Reshaping a nanobody against a helix-turn-helix protein

An arginine on one of the target's helices meets all three binding loops of the starting nanobody. The target is a DNA-binding helix-turn-helix protein from the Terrabacteria group. All structures and binding changes described here are computed rather than measured.

Target sequence: MDDLDRYIAEQMKDPAFREEHERTRLEFALTELLITARMEQDLTQKELAEKSGVRQSNISRIEKGQAVPSLVTLDKIAKALGKEVQVSFV

Starting nanobody: QVQLVESGGGLVQAGGTLKLSCAASGSTSGIISMAWYRQAPGKQRELVASIIEDIIIVYADSVKGRFTISKDNAENTLYLRMNSLKPEDTAVYYCKALLLVRLRTYDYWGQGTQVTVSS

Predicted complex (target, then binder):
């Protein structure tokens, strides 16, 4: 266990840090899903852009974790990949 | 480390129903998504359904309306209820967990459970 791991564990006691960490969990999971689904179909980012109508630069930023897709953008990408997205609130 | 164990596969006639389970054990607090994938002989593994942070659910178009993914957080168990099964659903079904640990992501996979749908 390195010093970074210990630092993060202590930071999770801080409510503000914990809230930010929870926000990034969704972003990491969405990013991984989009990358994996694109590669499942052997598509480049450019090819996905062409299929979805979403700019390649936007796809690149999303996959790098530098942007969060709008619901419309997520829907366009999912449809281009033959997927349906459902959202539920608790 | 996370271990994933699938169960519930088997042989079923077209139109039938199966419920798959995937029990997660070990250091499960870092799991940010769980998913079912399948791989038919001679084909690439493909996503069937995913549940992200218990909020976002994604289905492949080929299973939409027939399959339902759900998760029991108290038991750390992922389910896939498969209705109206078709021969083309025949595959090995794999459970996958994506973990976020120390700002890095890690994939963990189960060993798979066979689903065979006869016509």
């Amino acid at each position: 266990m390195d010093d970074l791991d210990r630092y993060i564990a202590e930071q999770m006691k801080d409510p503000a840090f914990r809230e930010e960490h929870e926000r990034t969990r969704l972003e990491f999971a969405l990013t991984e899903l989009l990358i994996t689904a694109r590669m499942e179909q052997d598509l480049t980012q450019k090819e996905l852009a062409e299929k979805s109508g979403v700019r390649q630069s936007n796809i690149s930023r999303i996959e790098k974790g530098q942007a969060v897709p709008s619901l419309v953008t997520l829907d366009k990408i999912a449809k281009a990949l033959g997927k349906e997205v459902q959202v539920s609130f608790v | 480390q996370v271990q994933l164990v699938e169960s519930g596969g088997g042989l079923v006639q077209a139109g039938g129903t199966l419920k798959l389970s995937c029990a997660a054990s070990g250091s499960t607090s870092g799991i940010i998504s769980m998913a079912w994938y399948r791989q038919a002989p001679g084909k690439q593994r493909e996503l069937v359904a995913s549940i992200i942070e218990d909020i976002i659910i994604v289905y492949a178009d080929s299973v939409k309306g027939r399959f339902t993914i759900s998760k029991d957080n108290a038991e750390n168990t992922l389910y896939l209820r498969m209705n109206s099964l078709k021969p083309e659903d025949t595959a090995v079904y794999y459970c996958k967990a994506l973990l976020l640990v120390r700002l890095r992501t890690y994939d963990y996979w189960g060993q798979g459970t066979q689903v065979t749908v006869s016509s």

Numbering is sequential along each chain and follows no antibody scheme. Residues belong to the binder unless identified as the target's.

That arginine, target Arg25, touches Ile31 and Ile32 in CDR1, Glu53 in CDR2 and Leu100 in CDR3. CDR2 also runs alongside a target strand, where Ile55, Ile57 and Tyr59 pair backbones with target Ser88, Gln86 and Glu84.

1. If S33Y, V58A and L100R are made, predicted binding is severely compromised. Originally, Ser33 grazes target Ala29, Val58 rests on target Leu33 and Lys83, and Leu100 lies against target Arg25 and Phe28. The variant has no reliable pose, so repulsion between the two arginines is only a possible explanation.

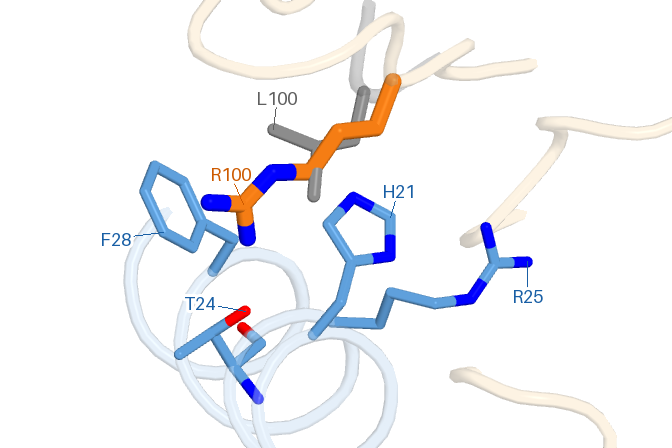
L100R is overlaid on the earlier pose near target Arg25 and Phe28, with the old side chain gray, the new one orange and target residues blue. Dashes in these pictures mark polar contacts in a single prediction; the description keeps to bonds found in a majority of the models.

2. The affinity prediction for G30S, S50R and R102Y is a steep decline from the starting design. Gly30 only brushes target Arg25, Arg102 skims target Met1 and Ile8, and Ser50 has no steady partner. These sparse contacts do not explain the loss, and the variant cannot be placed confidently.

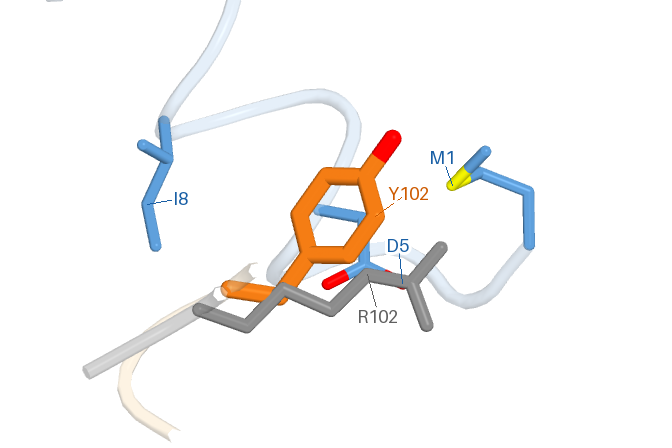
R102Y is overlaid on the earlier pose near target Met1, Asp5 and Ile8.

3. I57F and R102L leave the nanobody a stronger predicted binder. Phe57 keeps the backbone bond to target Gln86 and adds packing on target Ser88. In CDR3, Leu102 settles against target Ile8, which the arginine hardly reaches. Either added contact could help, and both substitutions are carried forward.

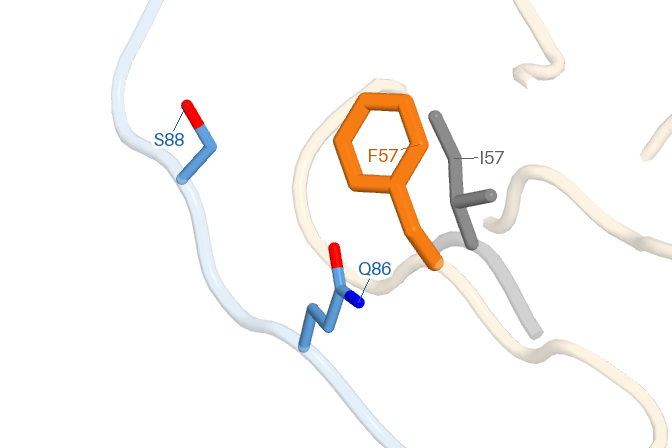
I57F is shown beside target Gln86 and Ser88.

4. Computed against the best design so far, Y59R, K96N and L98R are strongly negative for binding. Arg59 trades packing on target Gln86 for a salt bridge to target Glu84. In CDR3, Arg98 adds hydrogen bonds to target Glu32 and Thr36, while Asn96 loses the lysine's salt bridge to that glutamate. The new polar contacts may not repay the cost of shedding water.

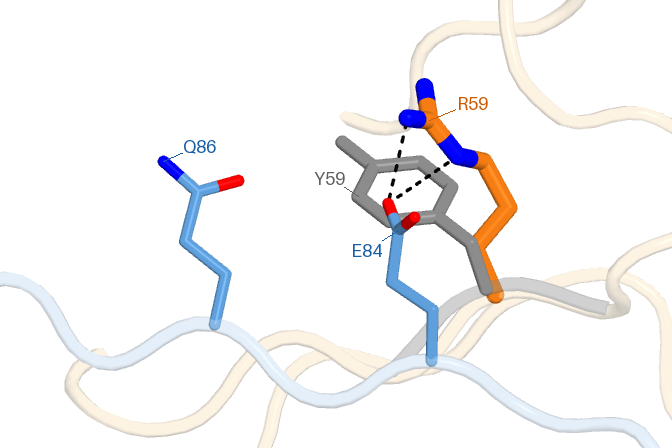
Y59R is shown beside target Glu84 and Gln86.

5. For predicted binding, S29I, Y59G and L103I are detrimental. Gly59 keeps its backbone bond to target Glu84 but has no side chain to cover target Gln86. Ile103 loses the leucine's packing on target His21 and Phe28, while position 29 stays peripheral. Lost packing or a more flexible strand could be responsible.

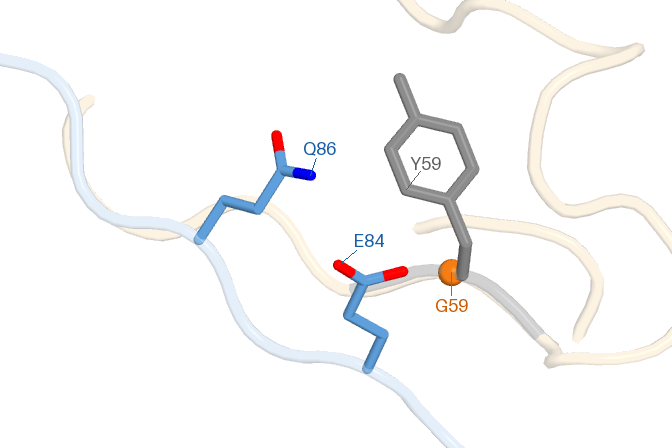
Y59G is shown beside target Glu84 and Gln86.

6. Should E53H, Y59W and T105A be adopted, the target is expected to be held far more weakly. His53 hydrogen-bonds to target Glu22 but gives up the salt bridge to target Arg25. Trp59 keeps the tyrosine's partners and Ala105 still touches target Phe28, so suspicion falls on the missing charge pair.

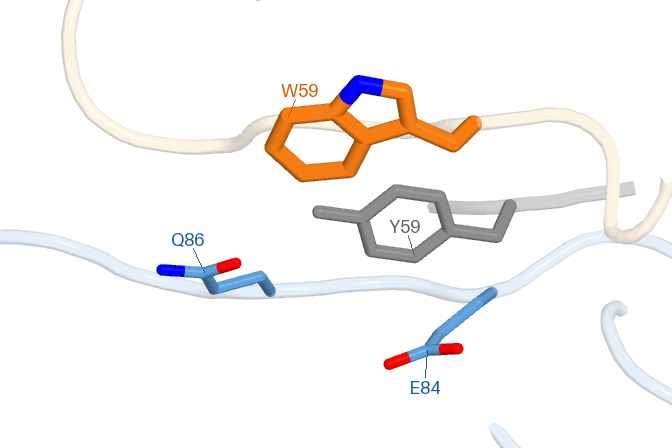
Y59W is shown beside target Glu84 and Gln86.

7. If I52F and I56L are made in CDR2, modelled binding suffers greatly. The two positions keep target Leu33 and Leu30 and add target Ala29 and Val85. However, Glu53 loses packing on target Leu26, as does Phe57 on target Ser88. The new shapes may displace their neighbours.

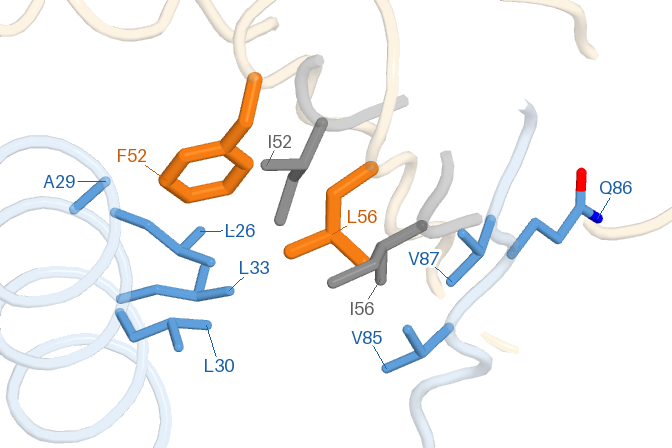
I52F and I56L are shown with target Ala29, Leu30, Leu33 and Val85.

8. The affinity prediction for G30N, I55L and D107E is an improvement over the best design so far. Leu55 retains the backbone bond to target Ser88 and gains hydrophobic packing on target Val87 and Phe89. In this model, Glu107 avoids the aspartate's closeness to the like-charged target Glu32, and Asn30 remains marginal. Better packing or less repulsion could explain the gain, and all three are kept.

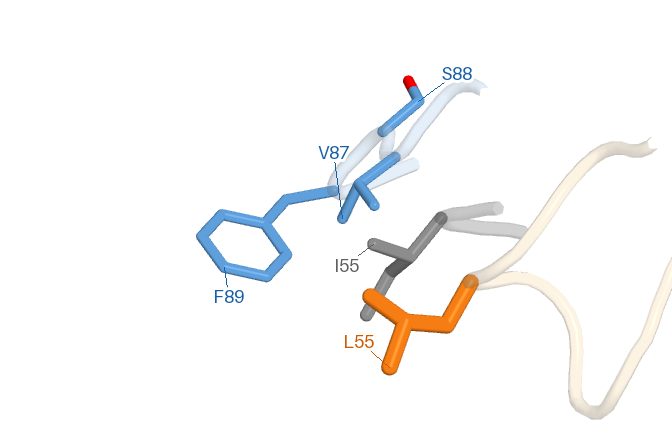
I55L is shown with target Val87, Ser88 and Phe89.

9. I52V and F57S leave the nanobody a weaker predicted binder. Val52 touches target Ala29 in place of target Leu33. Ser57 preserves the strand pairing but loses the ring's contact with target Ser88, suggesting that side-chain coverage matters alongside backbone bonds.

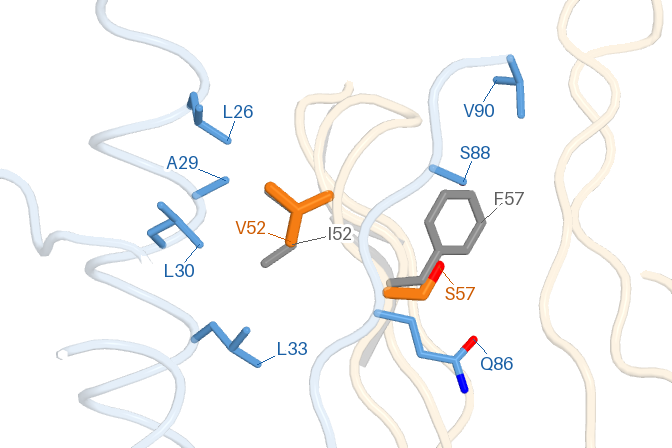
I52V and F57S are shown with target Ala29, Leu33, Gln86 and Ser88.

10. Computed against the best design so far, F57W and L100F are positive for binding. Trp57 extends past target Ser88 to target Val90. Phe100 holds target Arg25 and Phe28 while adding target His21 and Thr24, and nearby Leu102 and Leu103 gain backbone hydrogen bonds to that histidine. The larger rings appear to cover available surface, and both are carried forward.

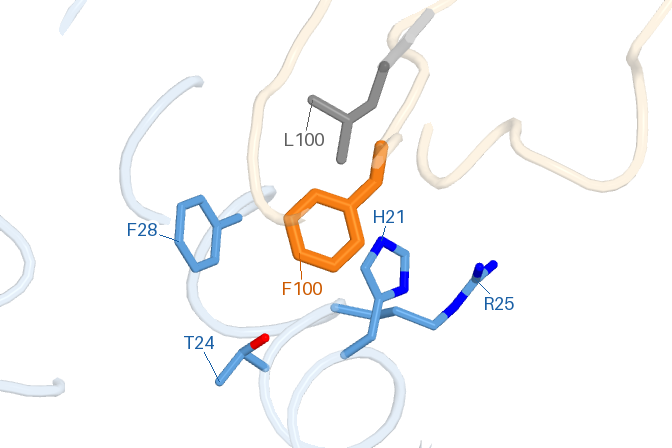
L100F is shown with target His21, Thr24, Arg25 and Phe28.

11. For predicted binding, D54Q and F100L are detrimental. Position 54 in CDR2 only skims target Ser88 and Val90 either way. Leu100 loses target Thr24, and its neighbours Val101 and Leu102 lose packing among target Tyr7, Ile8 and Gln11. This suggests that the phenylalanine helps seat CDR3.

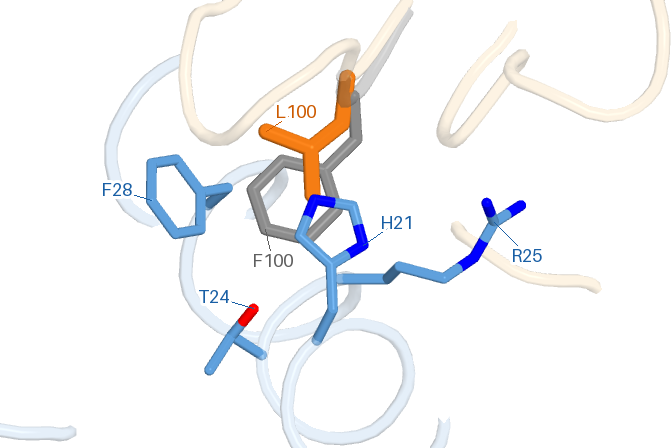
F100L is shown with target His21, Thr24, Arg25 and Phe28.

12. Should E53Y and L102Y be adopted, the predicted hold on the target is far weaker. The substitutions remove the charge that pairs with target Arg25 and the leucine nestled among target Tyr7, Ile8, Gln11, Met12 and Phe17. Tyrosine may be too large for that patch, but no dependable pose emerges to show it.

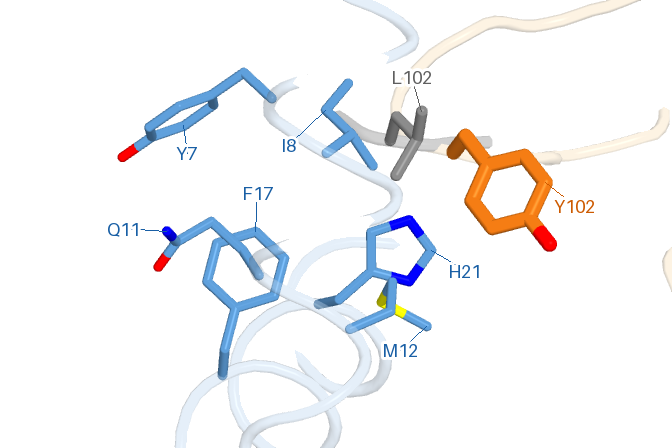
L102Y is shown with target Tyr7, Ile8, Met12 and Phe17.

13. If E53T, I56R and T105I are made, predicted binding is badly compromised. Thr53 cannot form the salt bridge to target Arg25, and Arg56 puts a charge where isoleucine meets target Leu30. Both seem costly, although replacing Thr105, which rests on target Phe28, may also matter. The variant's placement is too uncertain to tell.

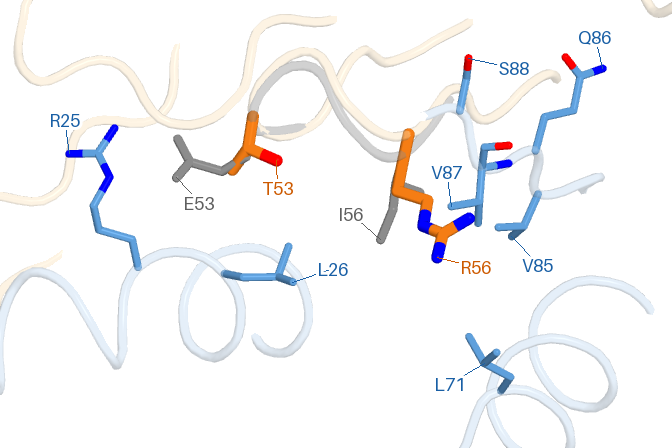
E53T and I56R are overlaid on the earlier pose near target Arg25, Leu26, Val85 and Val87.

14. The affinity prediction for S29N and Y59R shows no real departure from the best design so far, and neither is kept. Asn29 in CDR1 gains a backbone hydrogen bond with target Arg25. Arg59 again exchanges packing on target Gln86 for a salt bridge to target Glu84. This apparently even trade hints that variant 4 suffers mainly from its other substitutions.

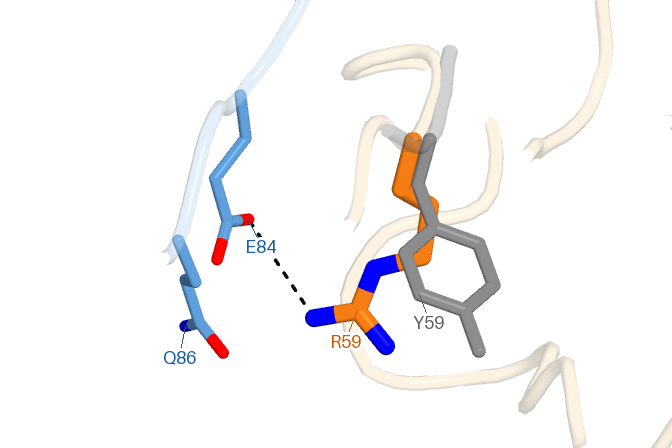
Y59R is shown beside target Glu84 and Gln86.

15. I31L and L55F leave the nanobody a weaker binder in the model. Leu31 keeps the backbone bond to target Arg25. Phe55 abandons target Val87 and Phe89 for target Leu26, while Glu53 and Ile56 lose packing on that helix. The ring probably fits less well than leucine.

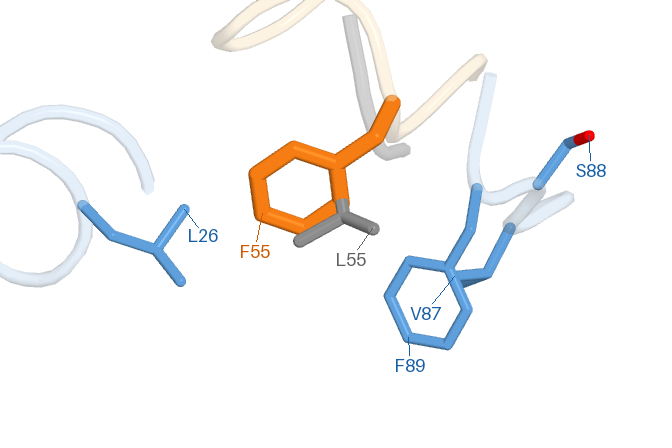
L55F is shown with target Leu26, Val87 and Phe89.

16. Computed against the best design so far, E53V, F100E and L103G are strongly negative for binding. Val53 preserves packing but loses the salt bridge. Of the phenylalanine's partners, Glu100 retains only target Phe28, and Gly103 lets go of target Phe17 and His21. Any of these losses could contribute.

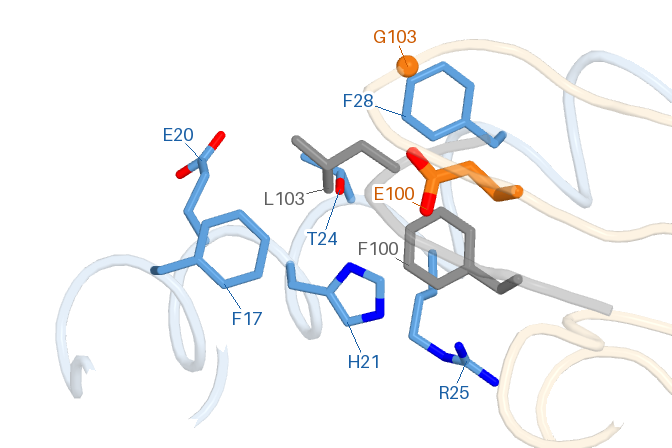
F100E and L103G are shown with target Phe17, His21, Arg25 and Phe28.

17. For predicted binding, I52P and I56L are highly detrimental. Pro52 scarcely reaches target Leu33 and may distort the CDR2 backbone. Leu56 gains target Val87 as Leu55 loses it. As in variant 7, the effects of positions 52 and 56 cannot be separated.

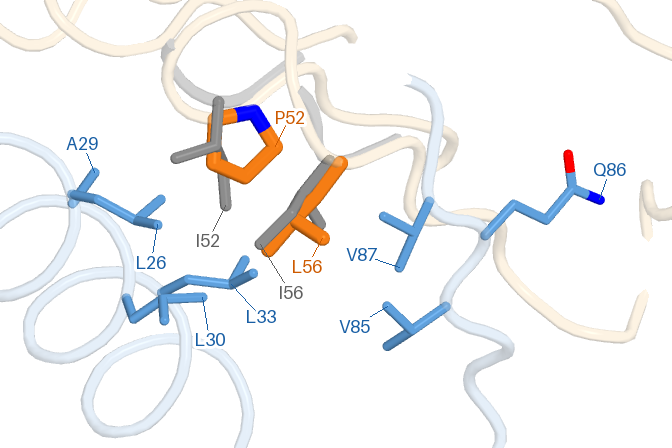
I52P and I56L are shown with target Leu30, Leu33 and Val87.

18. Should W57I, F100Q and L102I be adopted, the target is expected to be held much more weakly. Ile57 loses packing on target Ser88 and Val90. Gln100 hydrogen-bonds to target Thr24 but leaves target His21, and Ile102 packs only against target Asp5 and Ile8. Reduced hydrophobic coverage is a likely cause.

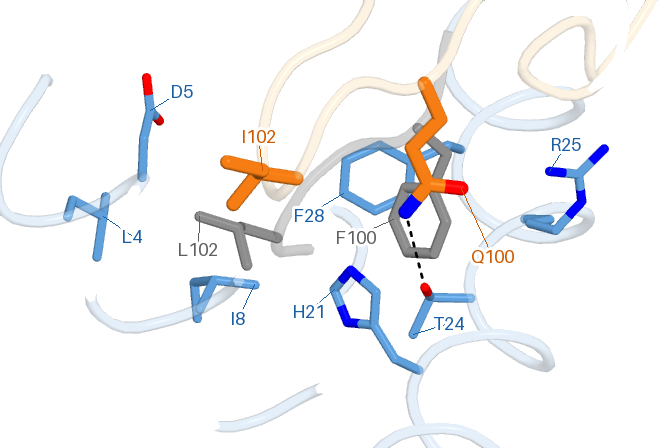
F100Q and L102I are shown with target Asp5, Ile8, His21 and Thr24.

19. If I52A and L98M are made, modelled binding drops sharply. Met98 lies against target Glu32 just as leucine does, whereas Ala52 no longer reaches target Leu33. A gap beneath CDR2 is a plausible explanation.

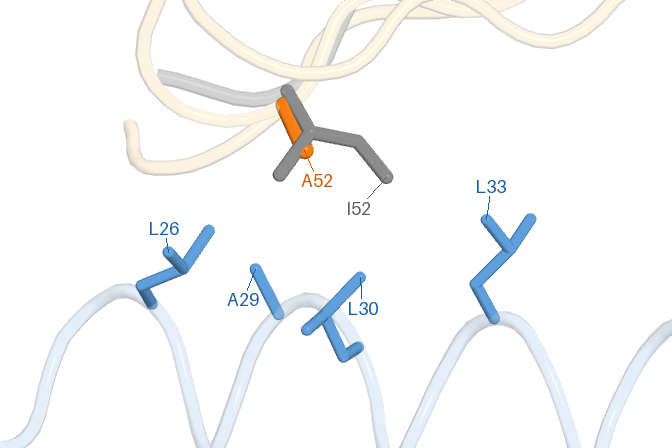
I52A is shown with target Leu26, Ala29, Leu30 and Leu33.

The best design overall is variant 10, which carries G30N, I55L, I57W, L100F, R102L and D107E. It is predicted to bind far better than the starting nanobody, and its interface is modelled with confidence.

Final sequence: QVQLVESGGGLVQAGGTLKLSCAASGSTSNIISMAWYRQAPGKQRELVASIIEDLIWVYADSVKGRFTISKDNAENTLYLRMNSLKPEDTAVYYCKALLFVLLRTYEYWGQGTQVTVSS

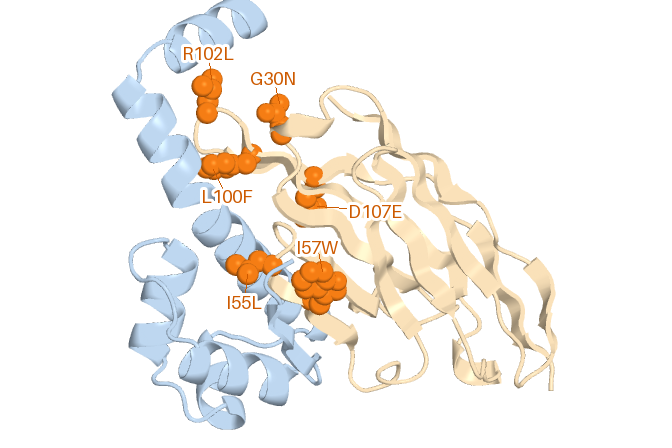
The final complex shows the target in pale blue and the binder in pale orange, with side chains that differ from the start as orange spheres.

The predictions favor a CDR2 that pairs its backbone with target Glu84, Gln86 and Ser88 and covers that strand with hydrophobic side chains. Leucine at 55 reaches target Val87 and Phe89, and a large aromatic at 57 reaches target Val90. Position 59 appears to accept tyrosine or arginine. Facing the helix, the preferred residues are Ile52 and Ile56 against target Leu33 and Leu30, with the acidic Glu53 beside target Arg25.

In CDR3, the predictions favor phenylalanine at 100 over target His21, Thr24, Arg25 and Phe28, and leucines at 102 and 103 on the patch around target Ile8 and Phe17. The case for Asn30 and Glu107 is thinner: the first hardly contacts the target, and the second sits near target Glu32 in the final model.

They disfavor removing the charge at 53, reshaping 52 or 56, and putting small or polar side chains at 57 or 100. Because every variant combines substitutions, these preferences are inferences, but they point toward keeping the salt bridge and strand pairing while extending well-fitted hydrophobic contact around them.